Shaping a minibinder against Plasmodium merozoite surface protein 1

The target, from Plasmodium merozoite surface protein 1: MGVLLHIGVLLPLREQIGELAKALQDVSAERDIPTEEKANSENPLYLKLYEEKKSTITEFLNKEKKKAYEQLESFKNEALKKINIINEKNEDVKKQADILTTERNKNLCFLKNLETKLENIKKAIM

The starting binder, 63 residues long: MSKSLKEEVLEIMEEAYELLQELAEKAEEENSDELEDIVYENSIELRKVFKNIIKRLKEIKSQ

Modelled complex:
């Protein structure tokens, strides 16, 4: 069960984080290689295309950031509701266990009294 | 601002990973099939979101 979630969920997600980081770095590296292309940056057409690409990336990342936060918040709320239900069930189980423990102790006390009684009878007949 | 937008997007994915990890551990501790299902189903939806981001970033790069 824990192994299945680790392999089926966590490892693929960790790999995706690496892919996302690389994709973001590749886009940023194009923007951050101005040294040789900076001589071309005074070309009006190049500057226009650069600013449009930068604006497109920024607009896209802002939109996707909002979507990801909304999805994550919905996930947190769903998980919290289920955890609360689990906690309520666990408290009910704990109450039932306490009742059963009380009954077990009562039965053990009864058995101990029987053992004492039998031992006293044994002593009386030698 | 010291934190870039790309760093903010990565932090969301890292936060999602950490939450899924914590919930996976809780599902194991409670032996809860319901919590396990929630972890699995939301992982699929989150991976779809991030896969789309990765795809679109690659498309932007190749333009």
């Amino acid at each position: 069960m824990g192994v299945l979630l680790h392999i089926g969920v966590l490892l693929p997600l960790r790999e995706q984080i690496g892919e996302l980081a690389k994709a973001l770095q590749d886009v940023s590296a194009e923007r951050d290689i101005p040294t040789e292309e900076k001589a071309n940056s005074e070309n009006p057409l190049y500057l226009k295309l650069y600013e449009e690409k930068k604006s497109t990336i920024t607009e896209f990342l802002n939109k996707e950031k909002k979507k990801a936060y909304e999805q994550l918040e919905s996930f947190k709320n769903e998980a919290l509701k289920k955890i609360n239900i689990i906690n309520e069930k666990n408290e009910d189980v704990k109450k039932q266990a306490d009742i059963l423990t009380t009954e077990r102790n009562k039965n053990l006390c009864f058995l101990k009294n029987l053992e004492t009684k039998l031992e006293n009878i044994k002593k009386a007949i030698m | 601002m010291s934190k870039s937008l790309k760093e903010e997007v990565l932090e969301i994915m890292e936060e999602a990973y950490e939450l899924l990890q914590e919930l996976a551990e809780k599902a194991e501790e409670e032996n809860s099939d319901e919590l396990e299902d929630i972890v699995y189903e939301n992982s699929i939806e989150l991976r779809k979101v991030f896969k789309n981001i990765i795809k679109r970033l690659k498309e932007i790069k190749s333009q």

The site is almost entirely helical. One stretch of the target presents L10, L13, I17, L20 and L24, and another presents F60, L61, L72 and F75, with charged residues such as R31 and K65 nearby. The binder lays two helices against this surface.

All structures and effects described here come from computational predictions of the interface, not from measurements. Each mutant is compared with the parent sequence, the best design so far. Mutations always refer to the binder.

With R56E in place, predicted binding falls. Binder R56, in the second helix, rests against target F60, and the mutant cannot be placed on the target with confidence. Arginine's long, positive side chain may suit an aromatic ring better than a shorter, negative glutamate does.

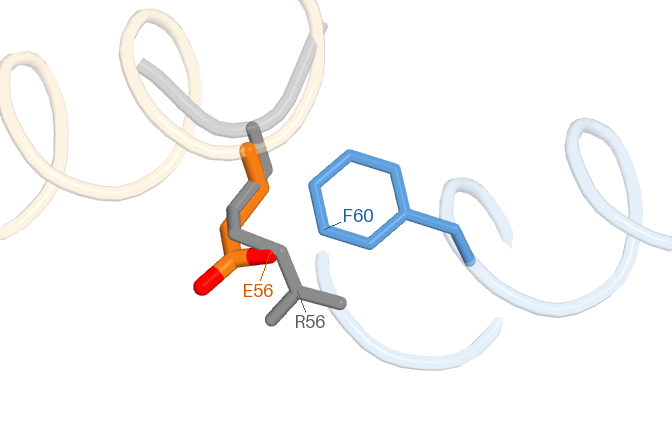
R56E beside target F60, with the old side chain in gray, the new one in orange and the target in blue. Here and below, any dashes link polar atoms that lie close in one sampled model; the description keeps to bonds found in a majority of the models.

The L23W mutant is predicted to be about as good a binder as the parent sequence. In the first helix, tryptophan keeps leucine's contacts with target F75 and A79 and adds L80 and I83. Other contacts come and go, and the wider reach brings no clear benefit, so leucine stays.

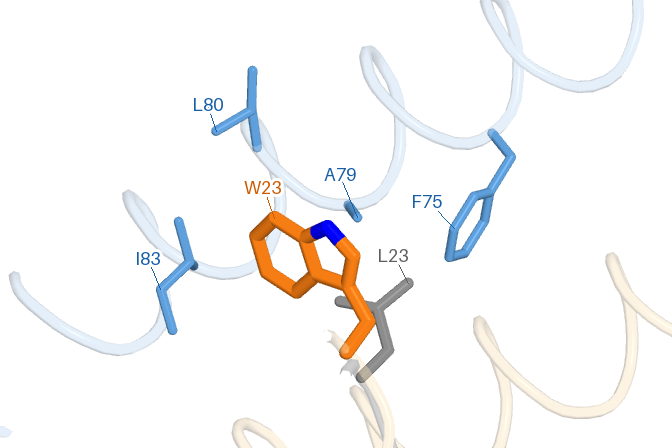
L23W with target F75, A79, L80 and I83.

Next, I12Y versus the parent sequence: the mutant is expected to bind more weakly. Binder I12 sits among target K65, A68 and Y69. No reliable arrangement emerges with tyrosine, whose ring may be too large for this spot.

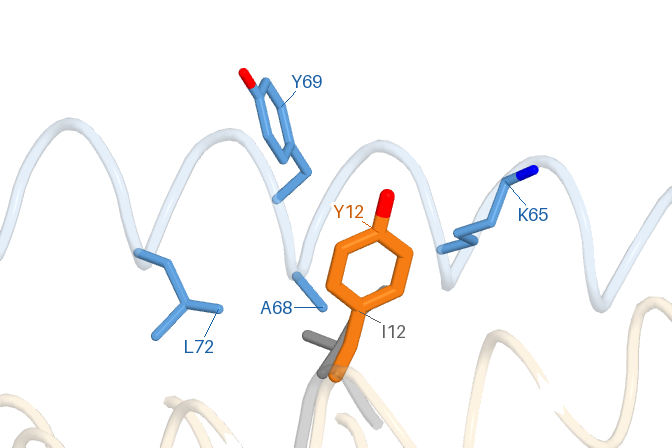
I12Y with target K65, A68, Y69 and L72.

With A16V+Y17D+L35I in place, computed binding falls sharply, and the binder's placement is uncertain. Binder A16 and L35 only graze target L72 and I86, respectively, whereas binder Y17 lies across target L10, L13, R14 and I17. Putting a small acid on that largely hydrophobic patch is a plausible cause, but the three mutations cannot be separated.

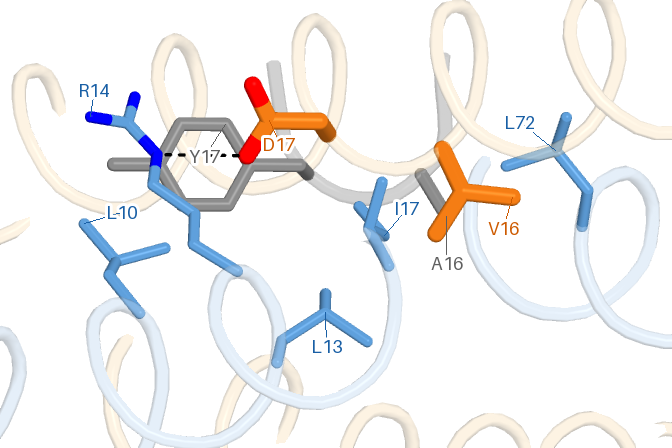
Y17D and A16V with target L10, L13, R14, I17 and L72.

The S43Y+R47F+I60Q mutant is modelled as a far worse binder than the parent sequence. Along the second helix, S43 meets target V9, R47 meets target P12 and Q16, and I60 meets target K53 and I57. Crowding, loss of R47's hydrogen bond or weaker hydrophobic packing could each contribute, but there is no trustworthy mutant structure to decide among them.

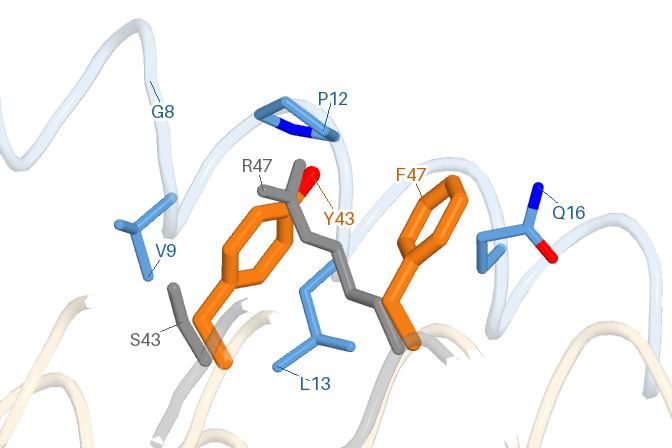
R47F and S43Y with target G8, V9, P12, L13 and Q16.

Now E15P+L35A+E36M versus the parent sequence: predicted binding is weaker. In the parent sequence, E15 touches target L72, L35 brushes target I86, and E36 lies against target M1 and L5. The mutant's contacts are unresolved. Proline tends to disrupt helices, which makes E15P a suspect, though an unproven one.

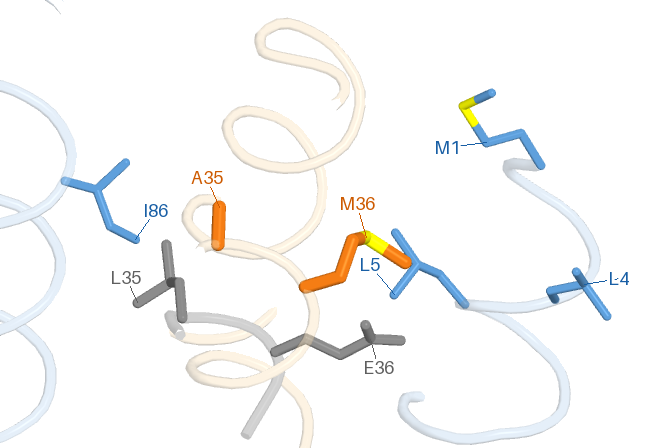
E36M and L35A with target M1, L4, L5 and I86.

With Y17F in place, modelled binding falls. The ring still meets target L10, L13, R14 and I17, so its packing partners do not explain the drop. Elsewhere, binder R47 loses a backbone hydrogen bond with target Q16, and binder E41 approaches the like-charged target E78. The hydroxyl seems to matter, perhaps by helping to position the binder.

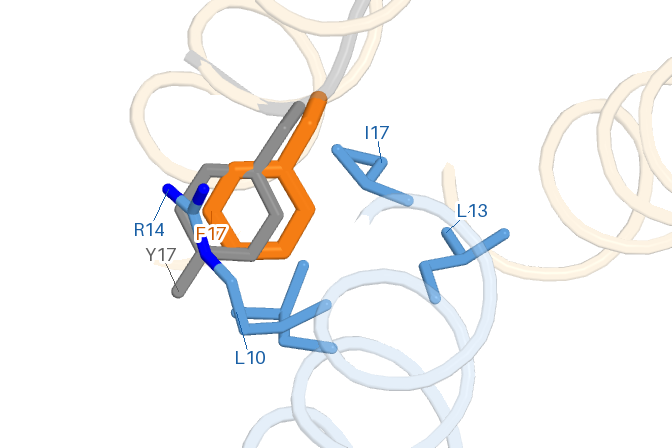
Y17F with target L10, L13, R14 and I17.

The M13Q mutant is predicted to be a better binder than the parent sequence. Methionine, in the first helix, lies against target Q16, I17 and L20. Glutamine touches target L13 and I17 and forms a hydrogen bond to Q16, suggesting that an amide suits this partly polar spot. M13Q is carried forward.

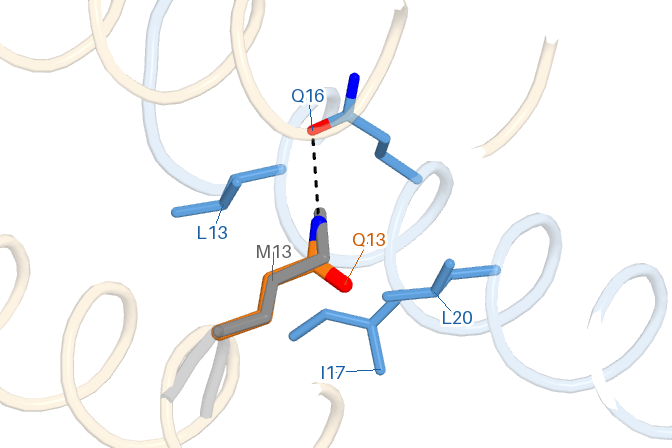
M13Q with target L13, Q16, I17 and L20.

Take K6E versus the new parent sequence: the two are expected to bind about equally. Lysine touches target L24 and hydrogen bonds to S28. Glutamate contacts target L24, S28 and L61 and forms a salt bridge with R31. However, binder E14 loses its salt bridge to target R14, which may cancel the gain. The mutant is set aside.

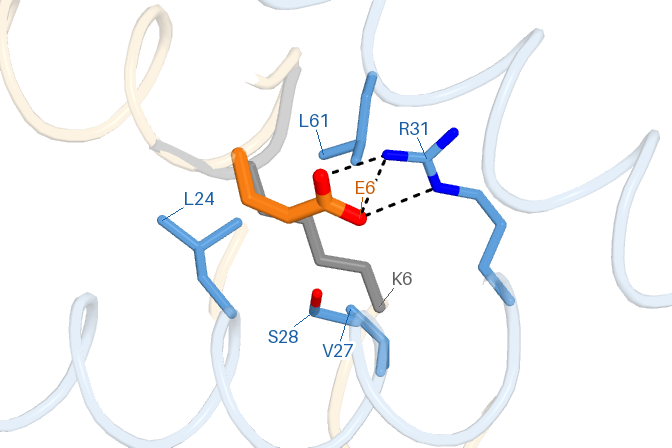
K6E with target L24, V27, S28, R31 and L61.

With L5E in place, predicted binding drops. Near the start of the first helix, leucine nestles among target T58, L61, N62 and K65. Glutamate keeps target T58 and hydrogen bonds to N62, but gives up L61 and K65. The new bond apparently does not repay the lost packing.

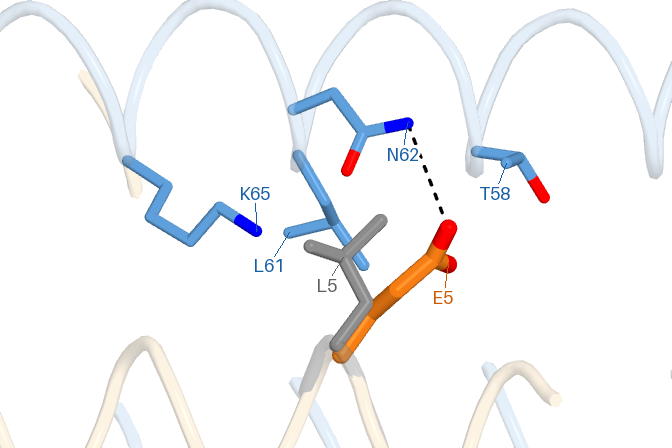
L5E with target T58, L61, N62 and K65.

The I53W mutant is computed to be a far worse binder than the parent sequence. Binder I53 fits between target L20, F60 and E64, where the two stretches of the site meet. Tryptophan yields no dependable complex, possibly because its bulk keeps the second helix from seating.

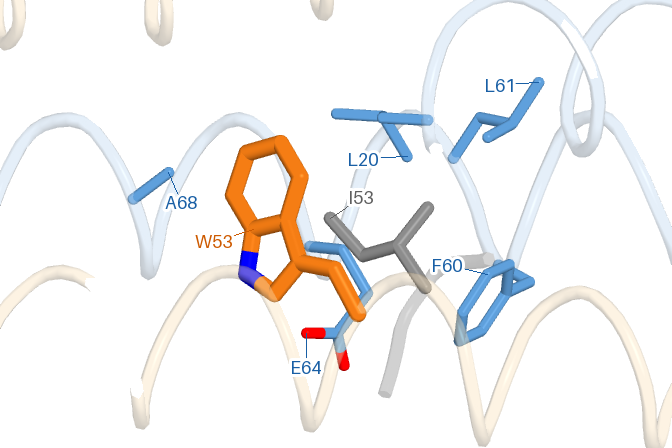
I53W with target L20, F60, L61, E64 and A68.

Consider A16Y versus the parent sequence: the mutant is predicted to bind more tightly. Alanine scarcely reaches target L13 and L72, while tyrosine presses against target Q71, L72 and F75. The ring probably fills space that alanine leaves empty. The gain comes even though binder Q13 loses its hydrogen bond to target Q16. A16Y joins M13Q in the parent sequence.

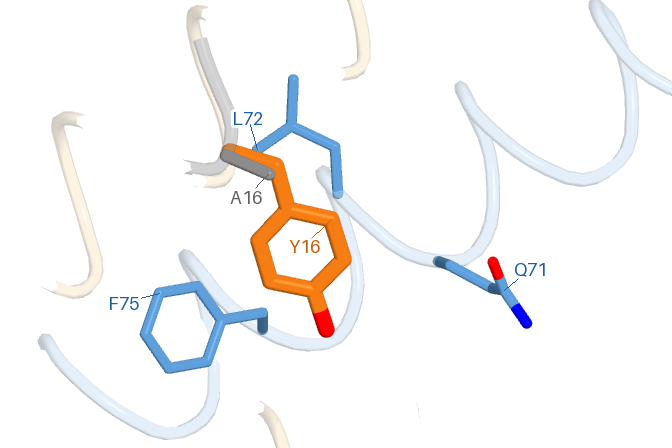
A16Y with target Q71, L72 and F75.

With L5E placed in this updated parent sequence, computed binding falls. Leucine here contacts target T58, L61 and N62, and glutamate retains only T58 and L61, with no hydrogen bond. A loss in both backgrounds suggests that the position prefers a hydrophobic side chain.

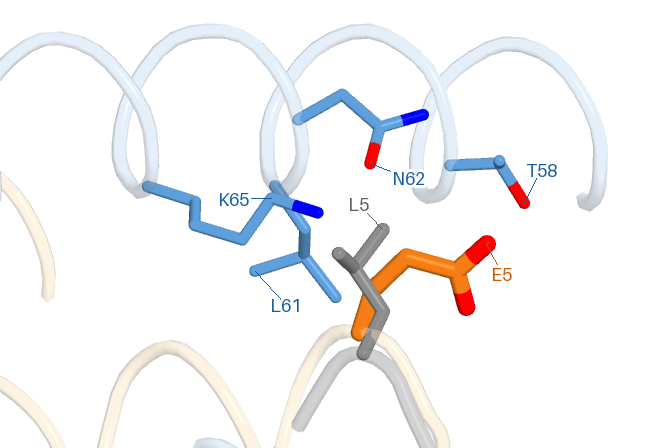
L5E in the updated parent sequence, with target T58, L61, N62 and K65.

The K6E+R47Y+F50L mutant is modelled as a better binder than the parent sequence. Binder K6 touches only target L24, whereas E6 adds target S28, L61 and a salt bridge to R31. Binder Y47 keeps arginine's contacts with target L13 and Q16, trading a hydrogen bond to Q16 for packing against P12. The smaller binder L50 keeps target Q16 and I17 but releases L13 and L20. K6E alone makes little difference in the earlier background, so no single mutation can take the credit. All three are carried forward.

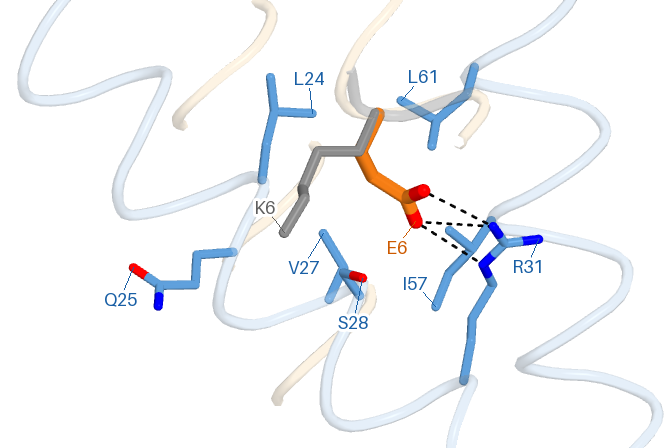
K6E with target L24, Q25, V27, S28, R31, I57 and L61.

Then E36L versus the parent sequence: predicted binding is about the same. Glutamate touches target M1, and leucine finds no lasting partner, so that contact probably contributes little. E36 stays.

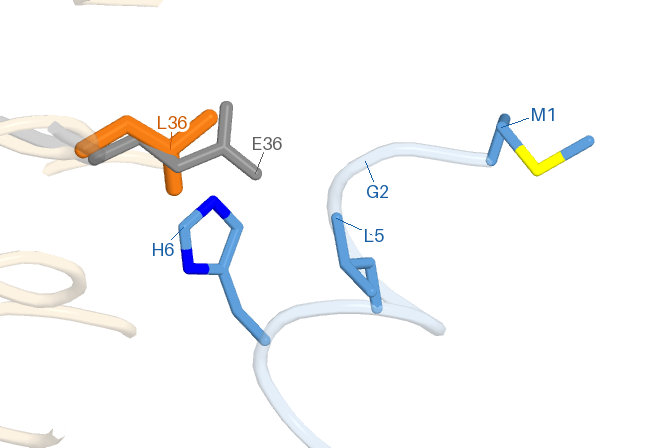
E36L with target M1, G2, L5 and H6.

With E6K+E34R+E36Y in place, predicted binding falls steeply. Binder K6 hydrogen bonds to target S28, but the salt bridge to R31 is gone. E34R breaks a salt bridge to target K82 and puts arginine against target I86, near the positive K89. Binder Y36 extends from target M1 to G2 and L5. The two charge reversals plausibly outweigh this added packing, although neither is isolated here.

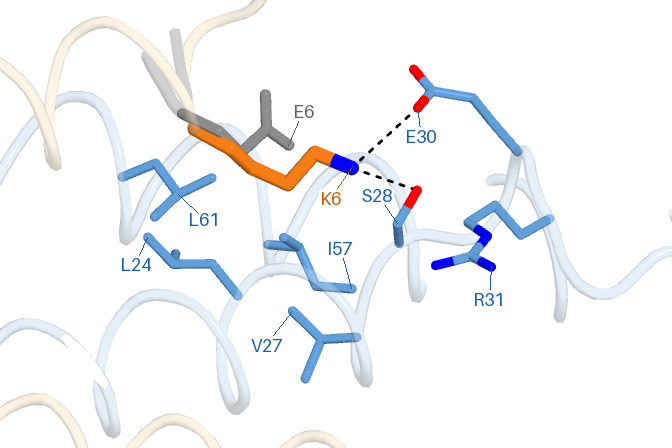
E6K with target L24, V27, S28, E30, R31, I57 and L61.

The best design overall is K6E+M13Q+A16Y+R47Y+F50L. Its interface is modelled with confidence, and it is predicted to bind far better than the starting binder.

Its sequence: MSKSLEEEVLEIQEEYYELLQELAEKAEEENSDELEDIVYENSIELYKVLKNIIKRLKEIKSQ

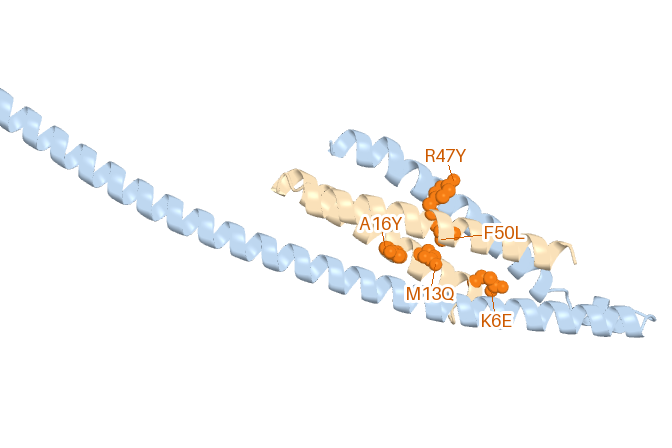
The whole final complex, with the target in pale blue, the binder in pale orange and the side chains that differ from the start as orange spheres.

For this target, the predictions favor moderately sized hydrophobic side chains at binder positions 5, 12 and 53, and tyrosines at 16 and 17, the first against target Q71, L72 and F75 and the second across target L10, L13, R14 and I17. They prefer glutamine to methionine at 13, and arginine to glutamate at 56, beside target F60. Glutamate at 6, tyrosine at 47 and leucine at 50 are favored as a set, and the acids at 6 and 34 complement target R31 and K82. Positions 23 and 36 each tolerate the single substitution tried, without gain. The predictions argue against glutamate at 5, large rings at 12 or 53, removal of the hydroxyl at 17 and, less certainly, positive charges at 6 and 34 together. Added bulk appears most useful where a small side chain falls just short of a hydrophobic surface, as at position 16.